Designing a minibinder for a Methylobacter DUF6916 protein

The target, a DUF6916 domain-containing protein from Methylobacter: MNLSLEQASPLVGTNFTIHTQAGLIDLQLIDVAELPRRNIPEQFRTPLSLVFTGPPDILLLQDIYLVEHAELGQHQWLMGPILSINPGVNDNKLYYEIMFA

The starting binder, 76 residues long: MSEEREIFFEIFNRLYEKFSPYLDKGQKKALESMKKQLAESGNSEEGIELLIQFFTRIWVKNGIDDEEAAEIFKLL

Backbone model:
Amino acid sequence: MNLSLEQASPLVGTNFTIHTQAGLIDLQLIDVAELPRRNIPEQFRTPLSLVFTGPPDILLLQDIYLVEHAELGQHQWLMGPILSINPGVNDNKLYYEIMFA
Amino acid sequence: MSEEREIFFEIFNRLYEKFSPYLDKGQKKALESMKKQLAESGNSEEGIELLIQFFTRIWVKNGIDDEEAAEIFKLL
Repeated sequence: MNLSLEQASPLVGTNFTIHTQAGLIDLQLIDVAELPRRNIPEQFRTPLSLVFTGPPDILLLQDIYLVEHAELGQHQWLMGPILSINPGVNDNKLYYEIMFA
Repeated sequence: MSEEREIFFEIFNRLYEKFSPYLDKGQKKALESMKKQLAESGNSEEGIELLIQFFTRIWVKNGIDDEEAAEIFKLL
């Protein structure tokens, strides 16, 4: 499933369940934005970034995860850790990104 | 191995060569895992979409501007 900005924006604030080898982990979607194309080939869509927060004591490395959402169902998506979007603020959270392209 | 899969893995290897200067160890490991999964699944549409997402992210985050890399990327 390749989400649009219009499909993802209403989901900000909701939880996504990530299936891991250690069990289920809930992440909260906190931001949805289209990114500048940066001269990617024209055949590819404008990238859409979904940013999530998760618990500070569990680190998910970049990988393909089975991701579940009440409104979207189950999908295998590439997700990886990113730096906090609030630099200089220790909010005791880990940050992740899924990018649709 | 089918001819389509052989052509795909040649494209994959050319992409890897072009993008490798921008990848850290974890990203390289994730990419090798994706390559293995595609080999096992017969180059599924879902697997190809994940590769496009992977390389697009690297492209955008690093501001890549390389005409040869773009030509190879278009082959996905």

The binder's third helix lies across the site, between a target loop running from P36 to P47 and a strand surface bearing L78, E97 and M99. Its second helix approaches target Q62 and I64, and its fourth meets target P41 and F44. All structures and changes in binding here come from computation, not measurement. Every mutation is in the binder, and each variant is compared with the parent sequence, the best design up to that point.

1. Binder I52 rests against target F44. What does I52->K do to binding? It is predicted to reduce it sharply. The lysine still reaches F44, but probably brings a charge to a spot better suited to hydrocarbon. The starting design remains the parent.

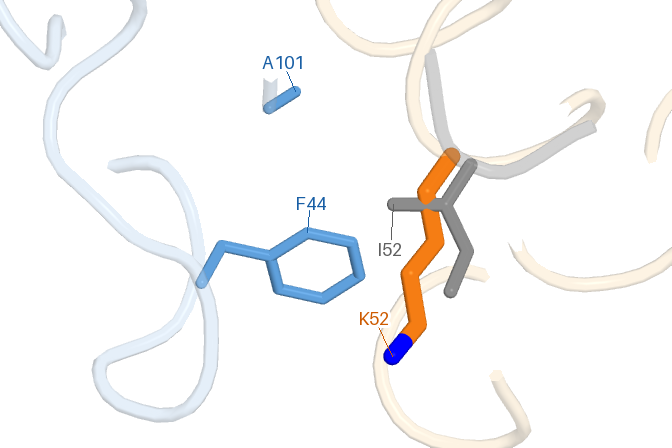
I52->K beside target F44 and A101, with the old side chain gray, the new one orange and target residues blue. Dashes in these pictures mark polar contacts in a single prediction; the text follows the consensus of the predictions, so the two can differ.

2. Binder Q53 touches target F100 and A101, F73 touches P41 and F44, and K74 touches P41 and hydrogen-bonds through its backbone to Q43. Would Q53->M, F73->I and K74->E be a step backward? Yes, predicted binding worsens greatly. M53 misses A101, E74 lacks the hydrogen bond, and T56 leaves target P47. These losses may add up, though no one mutation can be blamed.

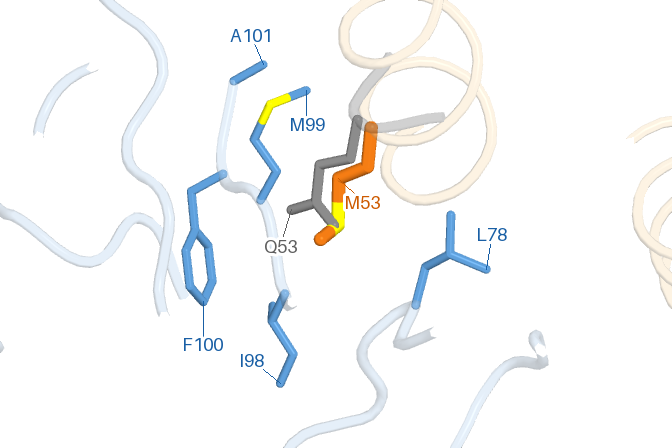
Q53->M with target L78, M99, F100 and A101.

3. Binder T56 nestles among target I40, P47 and A101. W59 lies along R38 to I40, hydrogen-bonding to the R38 backbone, and V60 meets L35 and R38. Do T56->F, W59->K and V60->I favour binding? In the model they strongly disfavour it. F56 trades P47 for F44, I60 trades R38 for P47 and M99, and K59 keeps only the hydrogen bond. New hydrogen bonds elsewhere apparently cannot offset the rearrangement and the loss of tryptophan's broad ring.

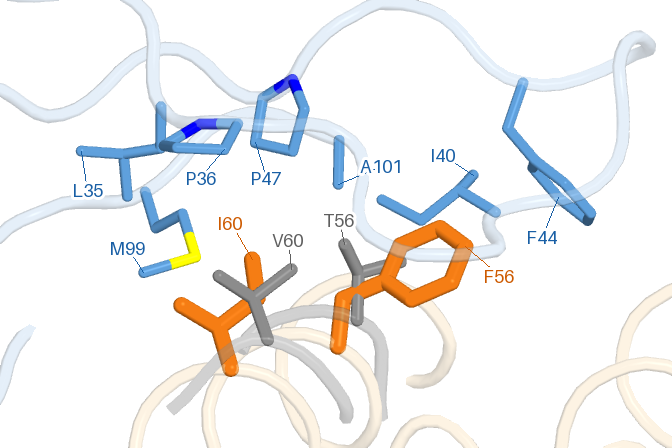
V60->I and T56->F with target L35, I40, F44, P47 and M99.

4. Binder Q27 grazes target Q62, and F54 leans on L78. Would dropping the variant with Q27->R and F54->Y mean missing a better binder? No, expected binding declines steeply. The variant cannot be placed reliably on the target, so contacts offer no explanation. Burying a hydroxyl near L78 is one possible cost.

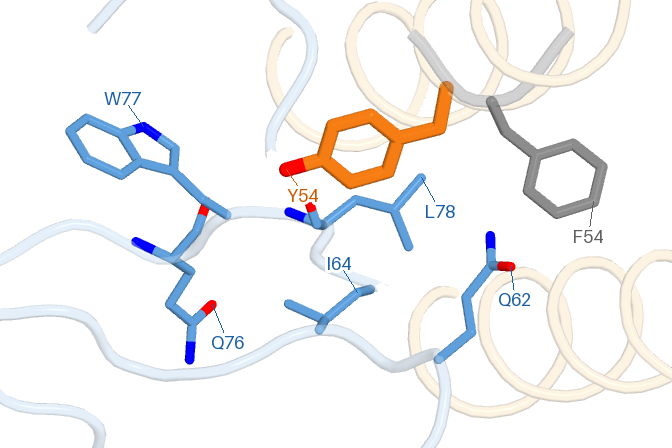
F54->Y, overlaid on the parent's pose, with target Q62, I64 and L78.

5. Binder A30 touches target Q62, T56 sits by I40, P47 and A101, and K74 meets P41 and Q43. Is the variant with A30->Q, T56->L and K74->Y better, worse or tied? Worse, by prediction. Q30 only brushes target residues 62 to 64, Y74 loses the backbone hydrogen bond, and L56 trades P47 for F44, as phenylalanine did. Position 56 may have little room, though it is not changed alone.

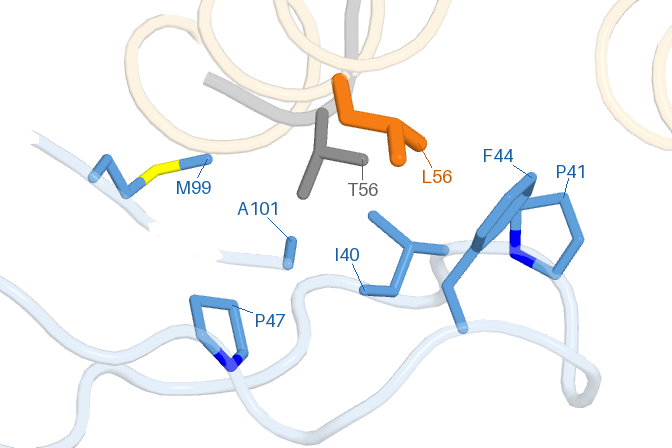
T56->L with target I40, F44, P47 and A101.

6. Binder I52 contacts target F44, while R57 forms a salt bridge with E97 and lies against M99. What is the verdict on I52->L with R57->Y? Highly detrimental, the model says, and no dependable pose emerges. Tyrosine cannot replace arginine's charge opposite E97, which plausibly contributes.

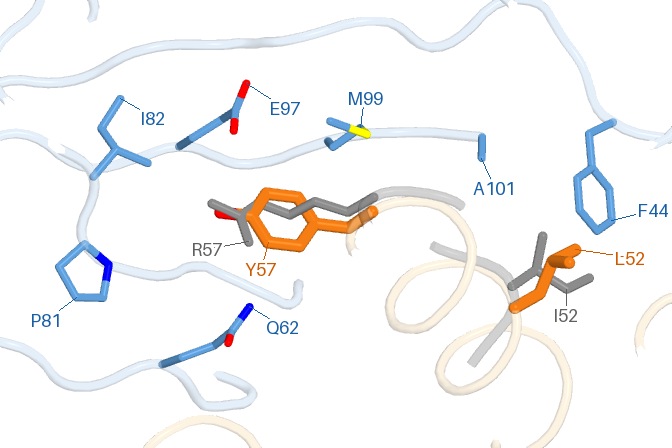
R57->Y and I52->L with target F44, E97 and M99.

7. Binder Q53 adjoins target F100 and A101, and F73 covers P41 and F44. How does binding respond to Q53->W and F73->M? The prediction is a large reduction, with the binder's placement uncertain. Tryptophan might crowd the end of the target chain, or methionine might poorly replace a flat ring.

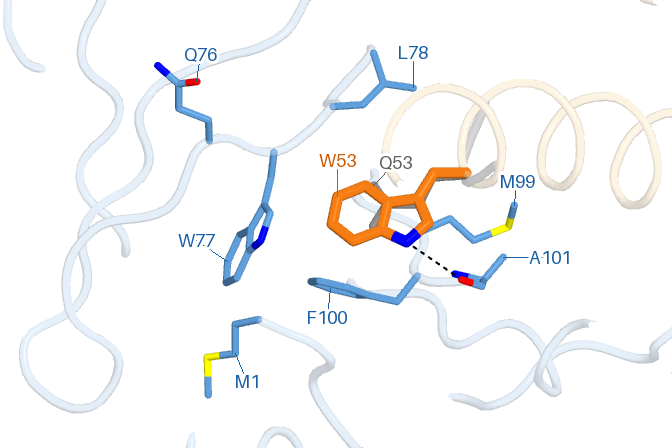
Q53->W with target L78, M99, F100 and A101.

8. Binder A30 meets target Q62, I52 meets F44, and the binder's own I64, in a loop, skims target R38. Would A30->L, I52->A and I64->H set the design back? Yes, a long way in computed binding. L30 adds target D63 and H64 still skims R38, but A52 falls short of the target and T56 loses I40 and P47. Shrinking position 52 may leave that loop unsupported.

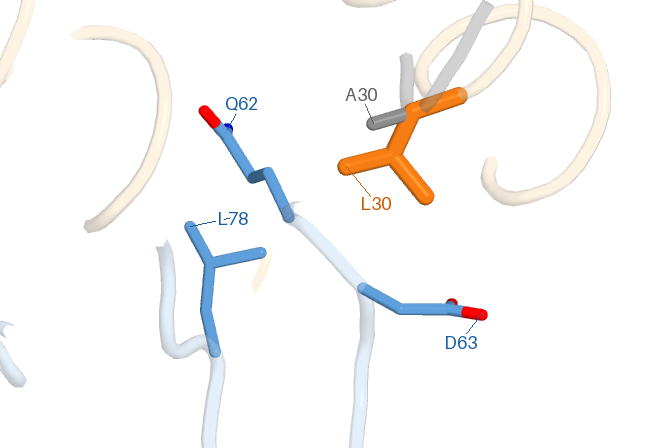
A30->L with target Q62, D63 and L78.

9. Binder I64 has just that glancing contact with target R38. Does I64->F alone favour or disfavour binding? It is predicted to disfavour it heavily. F64 is equally peripheral, and binder D65 even gains a hydrogen bond to target N39, so the contacts do not explain the result. The isoleucine may matter for the binder's own fold.

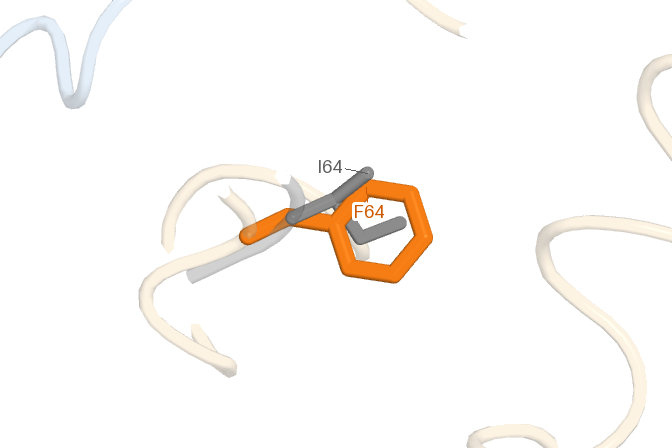
I64->F in the binder, with no target residue near enough to draw.

10. Binder Q37 hardly reaches target I64, and A70 hardly reaches P41. Would passing over Q37->M with A70->F cost us a better binder? Yes, predicted binding improves, and this becomes the parent. M37 now presses against target I64 and F70 against P41, while a few other contacts shift. Both supply nonpolar surface to nonpolar partners, a likely reason for the gain, though their shares are unknown.

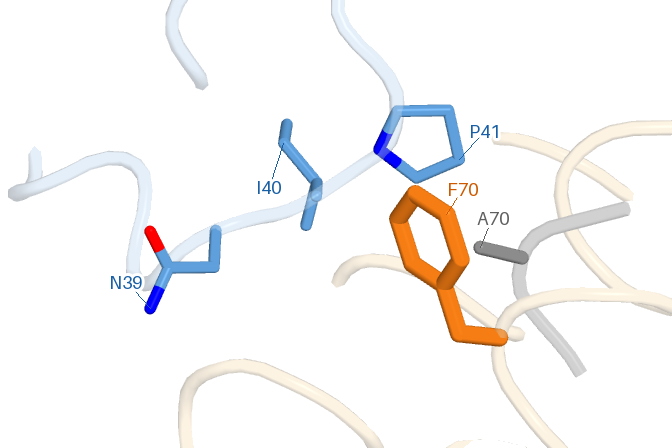
A70->F with target N39, I40 and P41.

11. In this parent, Q53 touches target A101, K61 pairs with E97, and F73 spans I40, P41 and F44. Do Q53->Y, K61->L and F73->Y come out ahead, behind or level? Far behind in the prediction, with no trustworthy pose. Leucine cannot form a salt bridge with E97, but either tyrosine could also be responsible.

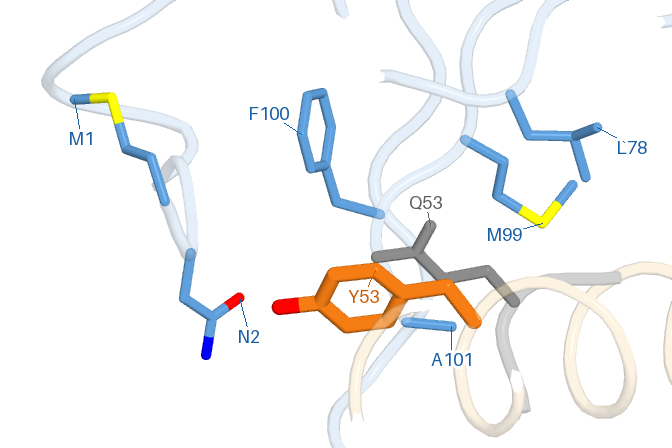
Q53->Y with target M1, L78, F100 and A101.

12. Binder A30 still sits against target Q62. How should we judge A30->V? As beneficial in the model, so it joins the parent sequence. V30 keeps Q62, and nearby M34 gains contact with target I64 and L78. Slightly more bulk may seat the second helix more snugly. Glutamine and leucine here came with other mutations, so their own effects remain unclear.

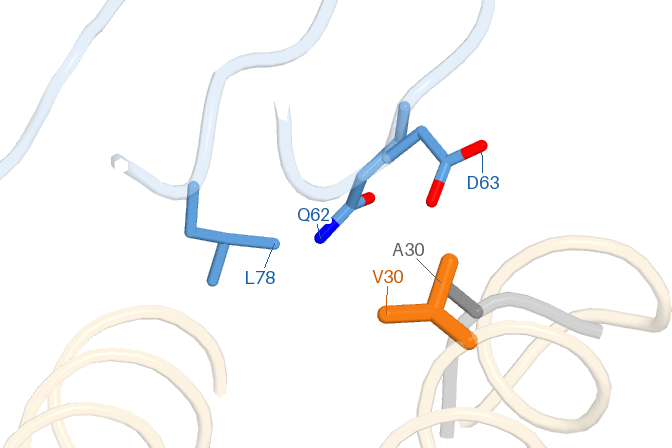
A30->V with target Q62, D63 and L78.

13. Binder E49 brushes target M1 and N2, T56 contacts I40, P47 and A101, and W59 touches I40 and hydrogen-bonds to the R38 backbone. What follows from E49->N, T56->V and W59->D? Much weaker predicted binding. N49 and D59 make no lasting contact, V56 retains only A101, and I52 loses target F44. The grip on the loop seems to unravel, despite a new salt bridge from binder D65 to target R38.

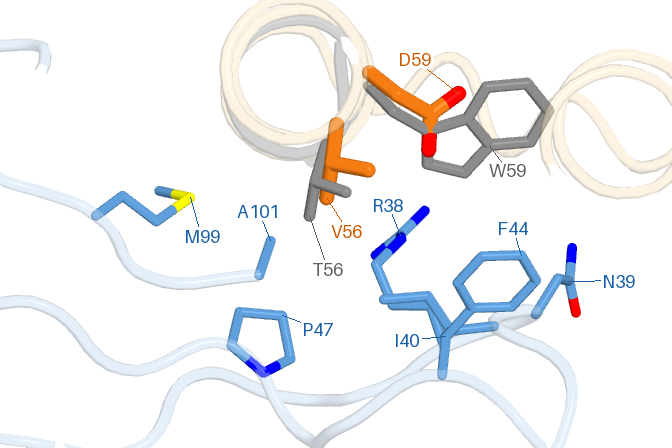
T56->V and W59->D with target R38, I40, P47 and A101.

14. Binder F54 rests on target L78, and R57 engages E97 and M99. Are F54->Q and R57->N a step in reverse? Yes, a large one by prediction, and the docking is unreliable. Removing a hydrophobic ring and a positive charge together probably deprives the strand surface of both kinds of partner.

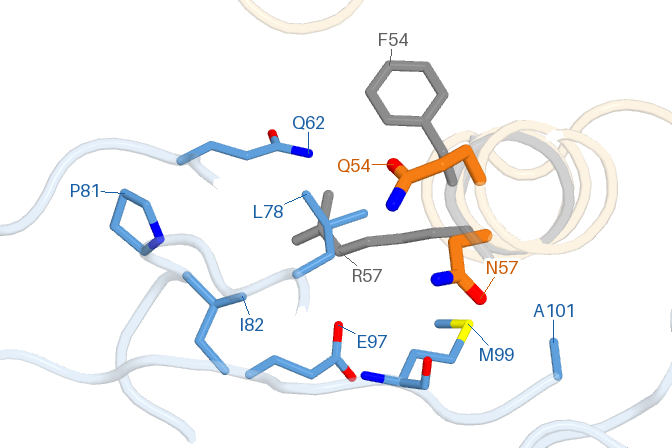
R57->N and F54->Q, overlaid on the parent's pose, with target L78, E97 and M99.

15. Binder G26, S33 and S44 have no consistent contact with the target. Do G26->R, S33->K and S44->V help or hinder binding? They are predicted to help, and all three are carried forward. R26 lies against target L61 and Q62 and hydrogen-bonds to the Q62 backbone, and both R26 and K33 form salt bridges with D63. V44 stays out of contact, and Q53 loses F100 and A101. Pairing with D63 is the likeliest benefit, though no mutation is isolated.

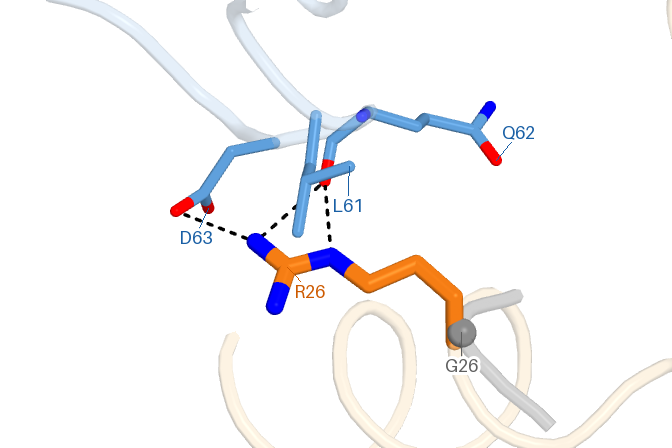
G26->R with target L61, Q62 and D63.

16. Binder I52 now touches target F44 and A101. Would skipping I52->L mean overlooking a better binder? No, modelled binding declines, and the parent stands. L52 keeps F44 but loses A101, T56 loses I40, and W59 loses its hydrogen bond to R38. Since leucine is equally nonpolar, isoleucine's branching near the backbone probably matters to the fit.

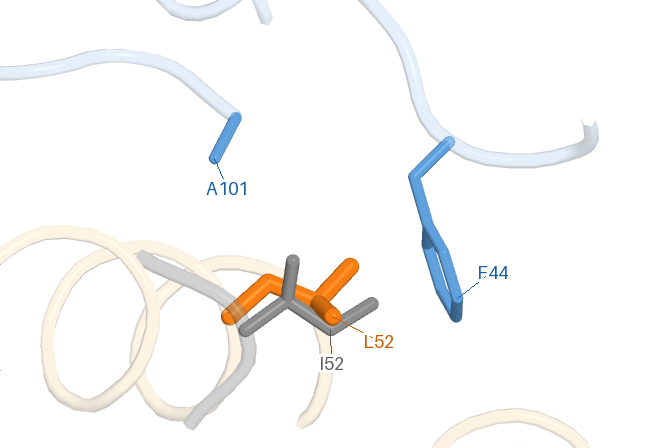
I52->L with target F44 and A101.

The best design overall comes from variant 15. It carries G26->R, A30->V, S33->K, Q37->M, S44->V and A70->F, and is predicted to bind far better than the start, with a confidently modelled interface.

Its sequence: MSEEREIFFEIFNRLYEKFSPYLDKRQKKVLEKMKKMLAESGNVEEGIELLIQFFTRIWVKNGIDDEEAFEIFKLL

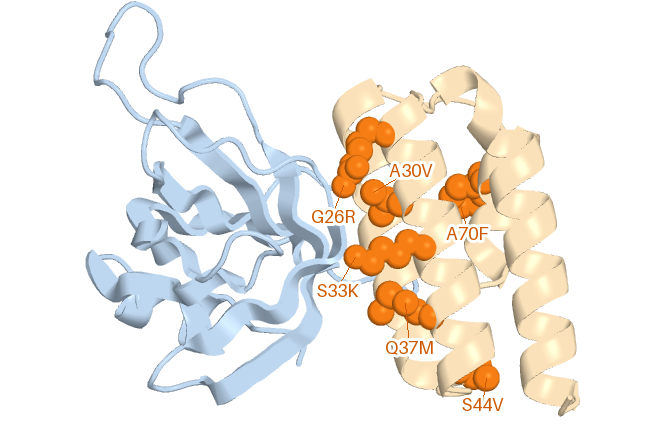
The final complex, with the target pale blue, the binder pale orange and side chains that differ from the start as orange spheres.

What does this target want? The predictions favour keeping the third helix's contacts and building outward from them. Along the target loop from R38 to P47, they favour isoleucine at binder position 52, a small threonine at 56, tryptophan at 59, valine at 60 and phenylalanines at 70 and 73. The nonpolar patch at target I64 and L78 suits binder M34, M37 and F54, with a compact V30 alongside at target Q62. The acidic residues suit positive partners: binder R57 and K61 for target E97, and R26 and K33 for D63.

The clearest things to avoid, each predicted to weaken binding by itself, are lysine or leucine at binder position 52 and phenylalanine at 64. The predictions also caution against enlarging position 53 or 56, making 54 polar, losing the ring at 59 or removing a charge opposite target E97, although those mutations appear only in combinations.